Minibinder variants against ribonuclease VapC

An arginine stands at one end of the binding site on ribonuclease VapC from Cyanobacteriota, its long side chain offering both a hydrocarbon stem and a positively charged tip. The rest of the site is largely helical and mixes aromatic, aliphatic and polar residues.

Target sequence: MYLLDTNVCIALMKGDRRAALQFNRVFPQCYTTSIVVAELYKGVFGSQQIQRNLQALEELTTYLTVESFDLTAAEEFGRIQAELKQLGRPTGEIDALIAAVARSRSAILVTNNTRHFENIAHLQLEDWLKL

Starting binder, 70 residues: SLEELIRELQEFVRPHLKFEKKLLRMLARLHADGDITEAEYQRHLRMVAEGHQNVMDYVRDELEEGIANQ

Predicted complex (target, then binder):
Amino acid sequence: MYLLDTNVCIALMKGDRRAALQFNRVFPQCYTTSIVVAELYKGVFGSQQIQRNLQALEELTTYLTVESFDLTAAEEFGRIQAELKQLGRPTGEIDALIAAVARSRSAILVTNNTRHFENIAHLQLEDWLKL
Amino acid sequence: SLEELIRELQEFVRPHLKFEKKLLRMLARLHADGDITEAEYQRHLRMVAEGHQNVMDYVRDELEEGIANQ
Repeated sequence: MYLLDTNVCIALMKGDRRAALQFNRVFPQCYTTSIVVAELYKGVFGSQQIQRNLQALEELTTYLTVESFDLTAAEEFGRIQAELKQLGRPTGEIDALIAAVARSRSAILVTNNTRHFENIAHLQLEDWLKL
Repeated sequence: SLEELIRELQEFVRPHLKFEKKLLRMLARLHADGDITEAEYQRHLRMVAEGHQNVMDYVRDELEEGIANQ
């Protein structure tokens, strides 16, 4: 299973060739989380072109399954934050929430910001935006 | 039910075919404009064919499992 982060979803919405090819290749195994969609809505309603960007986001959600943040991911979030605190390597709370969903489901986290997640143990990463 | 499974699979396949068509149009435009080489274009077309097959394999596996559970 492949969990798409916020920047990868933005790349798909903008028609990035690299993201589109990989998404199409593994389409049955792709999803995102409601945490990512919340960030996308934040971007839409903070933009100068709300209606255009809202339409693009609604189109994305016709292609891409959106999974809720559940209690299993909530427990995993607590574990991740404790692990990172012990290492002295804090990460942003949104990134930790997304990582928690991915790790709780043993999913590959798809991101172009692999450095944001490299200190999280037992988390597989892929970058679809590099050549 | 099997009827519900078939409907769910149709609602899964329809968005994929729409996305696939958009992707193919984009690749053709990039190739025609010289933004990708012929070799890159053919490699991308093979990736699209792989993705199409992966969706068809997913649908087949779900149907076989749903029938076996009837």

All structures and binding effects here are computed predictions, not experimental findings.

In the starting design, binder residues Met26, Leu27, Leu30, Ile36 and His44 gather around that arginine, Arg17. The binder's first helix also runs across the target's Ala20, Leu21, Phe23, Asn24, Phe27 and Tyr63, while its second reaches from Arg17 to Pro28. Each mutant is compared with the baseline, meaning the best design so far, and a mutation is carried forward only if it improves on that design.

For the Ile36→Tyr mutant, the interface with the target is predicted to be weaker. This binder loop position touches the target's Arg17 with either side chain, but the binder's His44 loses its hydrogen bond to Arg17, and its Glu50 leaves the target's Arg25. The bulkier ring may disturb the arrangement around the arginine.

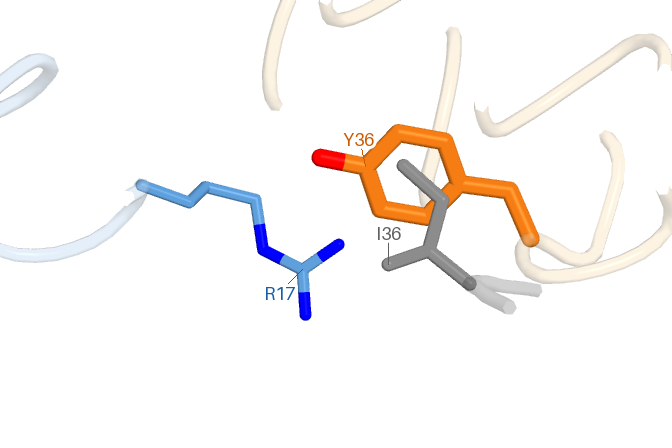
Ile36→Tyr beside Arg17, with the old side chain in gray, the new one in orange and target residues in blue. Dashes in these pictures mark polar contacts in a single prediction; the description keeps to bonds found in a majority of the models.

Predicted binding after Phe19→Leu is far worse than that of the baseline. From the binder's first helix, phenylalanine lies against the target's Ala20, Phe23, Asn24 and Tyr63. Leucine keeps Phe23 and Asn24 and picks up Phe27, but gives up Ala20 and Tyr63. Hydrophobic character alone seems insufficient without the ring's reach and flat face.

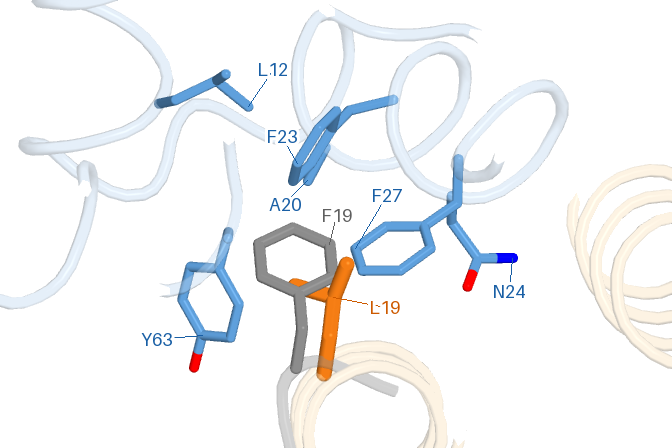
Phe19→Leu among target residues Ala20, Phe23, Asn24, Phe27 and Tyr63.

Following Phe19→Ser, the binder is expected to hold the target far less tightly. No reliable bound structure emerges, so serine's contacts are unknown. A small hydroxyl side chain would presumably leave the space between the target's Ala20, Phe23 and Tyr63 unfilled.

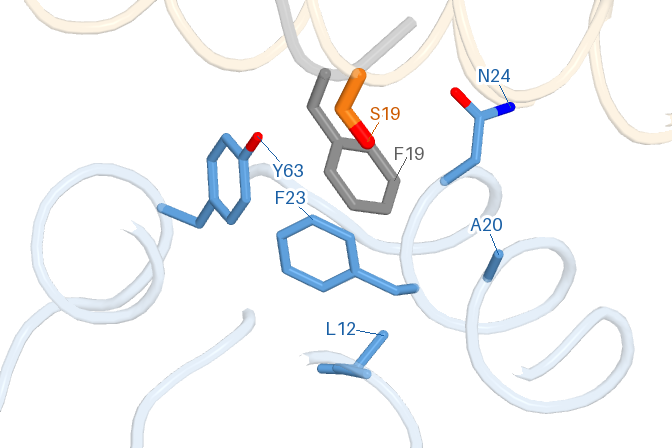
Phe19→Ser with target residues Ala20, Phe23, Asn24 and Tyr63.

His16→Leu greatly impairs modelled binding. This first-helix histidine hydrogen-bonds to the target's Asn24 and rests against its Phe27, and leucine retains only the Phe27 contact. The binder's Phe19 also parts from Asn24, and its Glu50 from the target's Arg25. A branched aliphatic group may fit beside Phe27 less well than a flat ring does.

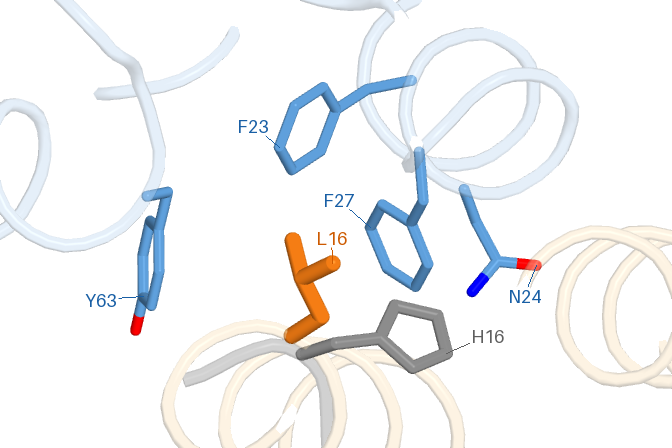
His16→Leu near target residues Phe23, Asn24, Phe27 and Tyr63.

Leu23→Ile is predicted to be a setback. Leucine, on the binder's first helix, covers the target's Ala20, Leu21 and Asn24, whereas isoleucine misses Leu21. The two are the same size, which points to shape: branching closer to the backbone appears to put the bulk in a less useful place.

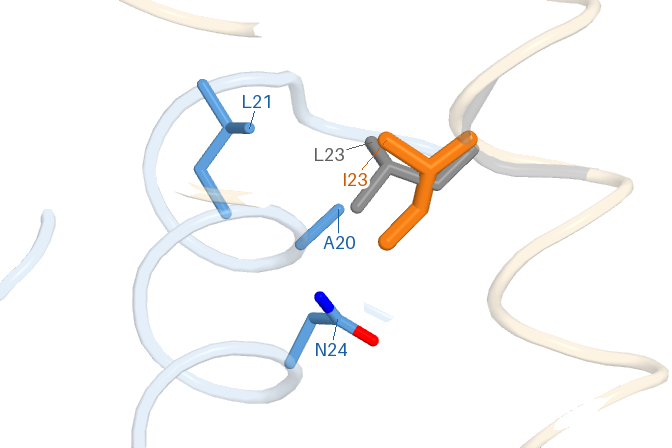
Leu23→Ile opposite target residues Ala20, Leu21 and Asn24.

For the Leu23→Pro mutant, the computed interface is far weaker. The binder can no longer be placed with confidence. Proline lacks the amide hydrogen that a helix uses for backbone bonding, so it probably distorts the first helix as well as removing leucine's cover of the target's Ala20, Leu21 and Asn24.

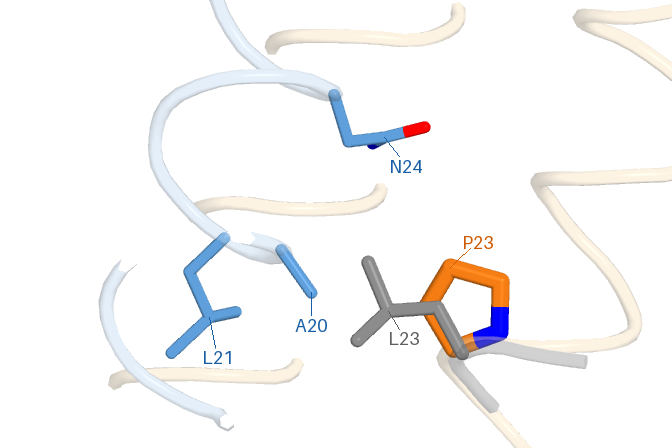
Leu23→Pro laid onto the baseline's pose, with target residues Ala20, Leu21 and Asn24.

Modelled binding after Lys18→Trp is about on par with that of the baseline. This first-helix lysine touches the target's Tyr63, and tryptophan touches both Tyr63 and Glu59. The added contact brings no evident benefit, suggesting a peripheral position, and the binder keeps Lys18.

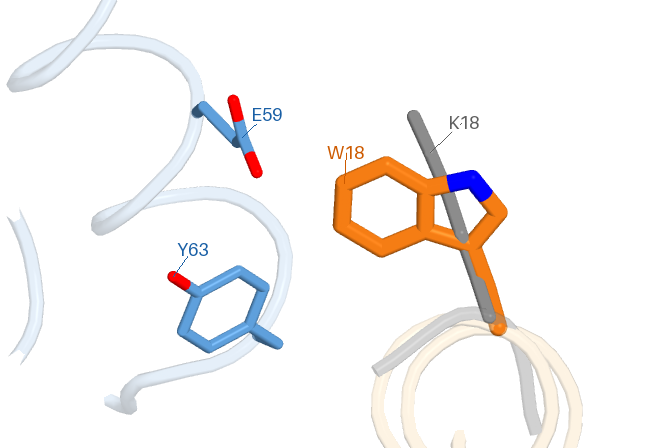
Lys18→Trp next to target residues Glu59 and Tyr63.

Following Phe19→Val, the binder is predicted to bind much less tightly. Its position on the target becomes uncertain. Valine is nonpolar, but it is probably too short to span the target's Ala20 and Tyr63 as phenylalanine does, and it is generally less comfortable in a helix.

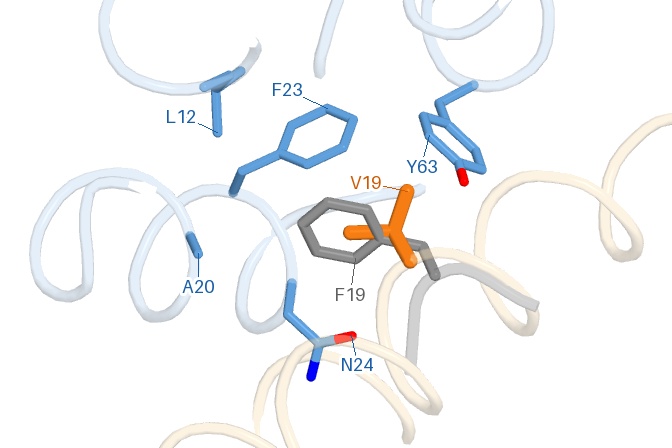
Phe19→Val superimposed on the baseline's pose, with target residues Ala20, Phe23, Asn24 and Tyr63.

Phe19→Lys severely impairs predicted binding. There is no dependable complex from which to read new contacts. Lysine has length, but it would bring a flexible chain and a charge to the target's Phe23 and Tyr63, where the baseline supplies a rigid, nonpolar ring.

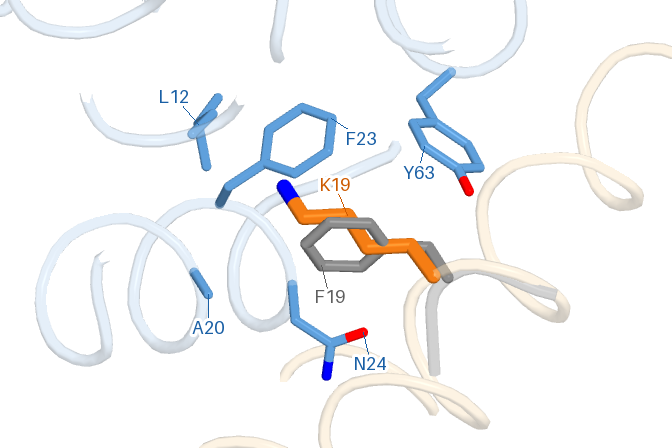
Phe19→Lys placed in the baseline's pose, with target residues Ala20, Phe23, Asn24 and Tyr63.

His16→Phe is a predicted improvement. Phenylalanine stays against the target's Phe27 while giving up the hydrogen bond to Asn24, and the binder's Glu50 loses touch with the target's Arg25. Leucine at this position shares both losses, so they cannot by themselves explain its result. The likelier lesson is that an aromatic ring suits the surface beside Phe27. Phe16 enters the baseline.

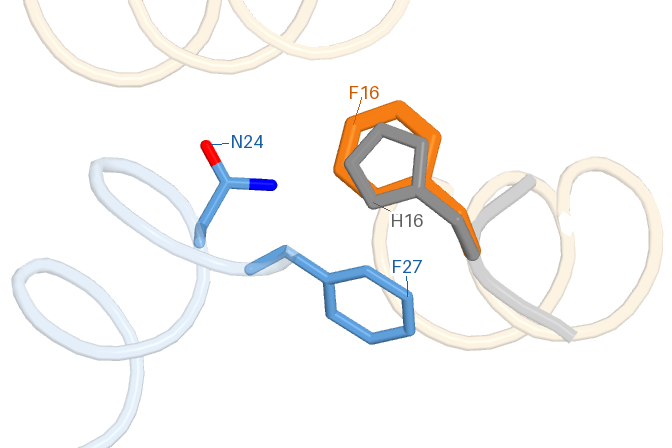
His16→Phe alongside target residues Asn24 and Phe27.

For the Phe16→Trp mutant, the modelled interface is weaker than the new baseline's. Tryptophan keeps the contact with the target's Phe27 and restores a hydrogen bond to Asn24, while the binder's Glu50 returns to the target's Arg25. These gains do not explain the decline, though the larger ring may fit less comfortably. Phe16 stays.

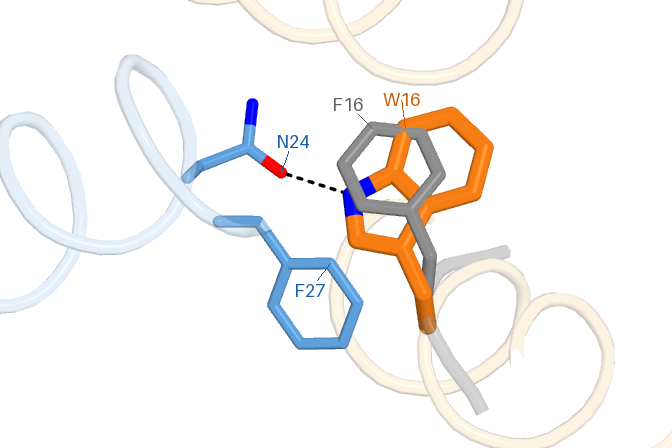
Phe16→Trp alongside target residues Asn24 and Phe27.

Computed binding after Phe19→Ile falls far below that of the baseline. No trustworthy binding arrangement is found. Like leucine and valine, isoleucine apparently cannot replace the broad ring that lies between the target's Ala20, Phe23 and Tyr63, even with Phe16 now nearby on the binder.

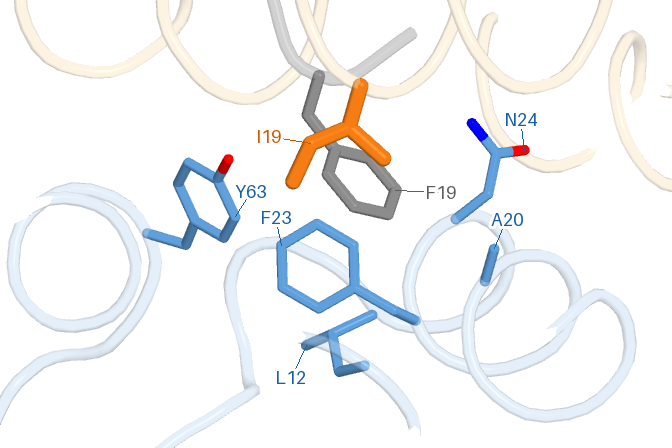
Phe19→Ile among target residues Ala20, Phe23, Asn24 and Tyr63.

Following Leu30→Trp, the binder is expected to grip the target less tightly. Both side chains meet the target's Arg17 from the first helix, but their binder neighbors shift: Met26 loses its contact with the arginine and His44 gains packing against it. The large indole may crowd an already well-covered residue.

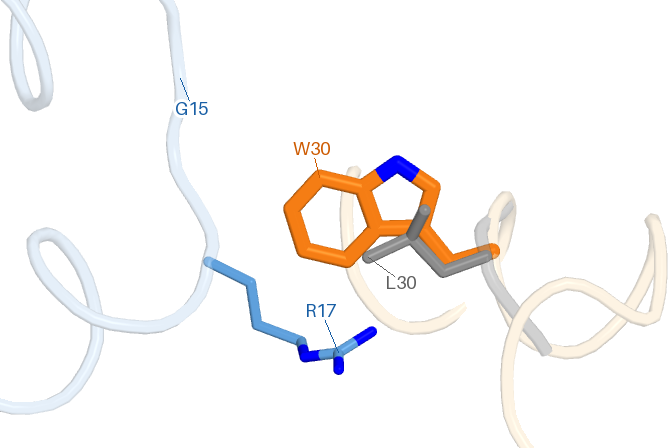
Leu30→Trp near target residues Gly15 and Arg17.

His44→Trp sharply reduces predicted binding. Histidine, on the binder's second helix, hydrogen-bonds to the target's Arg17 and leans on its Leu21. With tryptophan the bound geometry is uncertain, plausibly because the double ring needs more room than this spot offers.

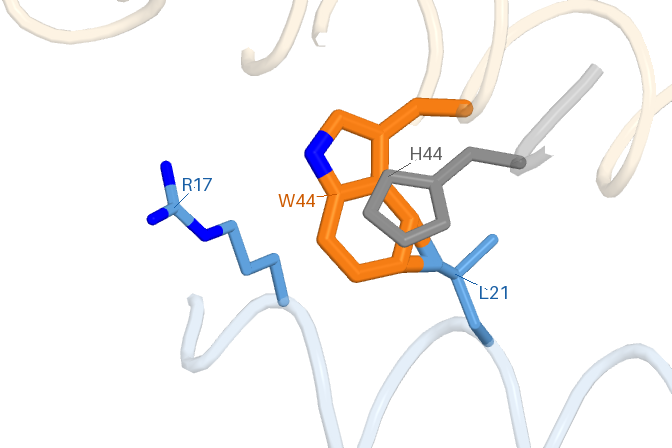
His44→Trp with target residues Arg17 and Leu21.

Gly51→Leu is computed to be a major setback. This second-helix glycine only grazes the target's Asn24 and Arg25, and the mutant yields no convincing complex. The absence of a side chain may be what lets the helix approach so closely, so a position with little contact does not necessarily have room to spare.

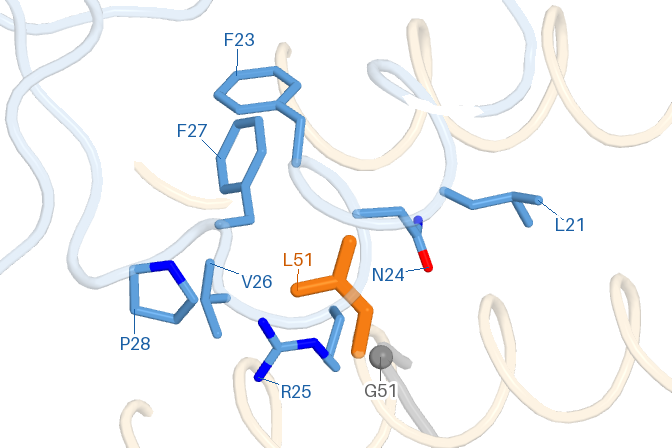
Gly51→Leu overlaid on the baseline's pose, with target residues including Asn24, Arg25, Phe27 and Pro28.

For the His44→Asp mutant, the interface is predicted to be stronger. The hydrogen bond to the target's Arg17 becomes a salt bridge, and the contact with Leu21 survives. The binder's Phe16 also comes to rest against the target's Asn24. A compact, negative carboxylate is a natural partner for arginine's positive tip, which probably accounts for the gain. Asp44 joins Phe16 in the baseline.

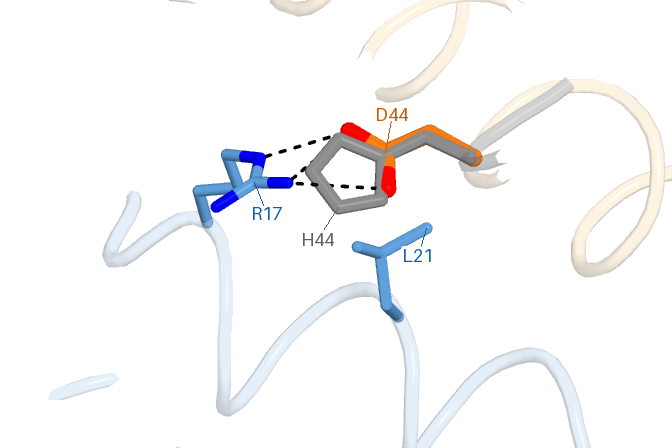
His44→Asp with target residues Arg17 and Leu21.

Expected binding after Asp44→Ser is worse than that of the baseline. Serine still touches the target's Leu21, but the salt bridge to Arg17 is gone. This suggests that being small and polar is not enough and that aspartate's charge matters, so Asp44 stays.

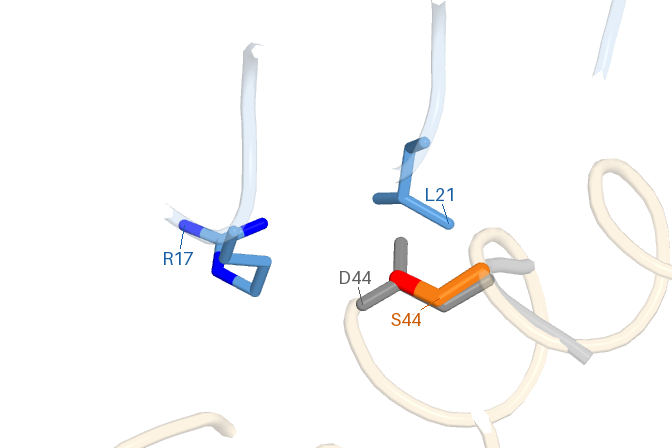
Asp44→Ser with target residues Arg17 and Leu21.

The best design of the series is His16→Phe + His44→Asp. Its predicted binding is far better than that of the starting design, and its interface is modelled with confidence.

Final sequence: SLEELIRELQEFVRPFLKFEKKLLRMLARLHADGDITEAEYQRDLRMVAEGHQNVMDYVRDELEEGIANQ

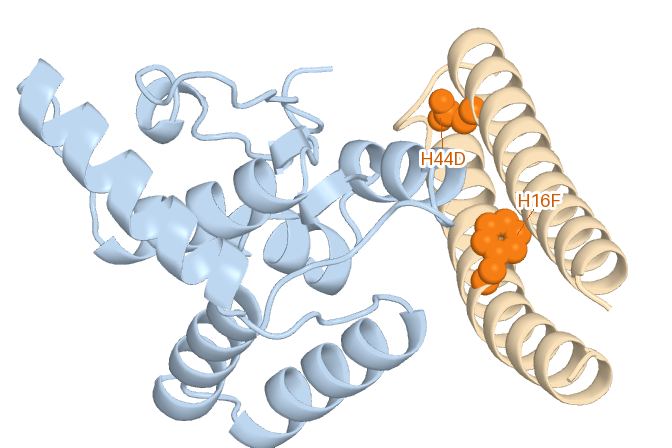
The whole final complex, with the target in pale blue, the binder in pale orange and the side chains from His16→Phe + His44→Asp as orange spheres.

The predictions favor a binder that meets the target's aromatic patch with rings of its own. Binder position 19 wants phenylalanine against the target's Ala20, Phe23, Asn24 and Tyr63. The aliphatic, polar and charged replacements tried all fare far worse, while other aromatics remain untested. Position 16 prefers phenylalanine beside the target's Phe27, even at the cost of a hydrogen bond, and position 23 prefers leucine, which reaches the target's Leu21.

Around the target's Arg17, the favored arrangement is aspartate at binder position 44 to pair with the charge, surrounded by the binder's nonpolar Met26, Leu27, Leu30 and Ile36. Several other modelled interactions are untested by mutation. The binder's Lys22 forms a salt bridge with the target's Glu59, its Asn54 hydrogen-bonds to the target's backbone at Arg25, and its Phe12, Val55 and Tyr58 enclose the target's Pro28. The binder's Arg43 puts a like charge near Arg17, a possible liability.

The predictions argue against the bulky rings tried at binder positions 30, 36 and 44, against proline at position 23 in the first helix, and against a large side chain in place of Gly51. They favor a close match of shape and charge over added bulk or extra contacts alone.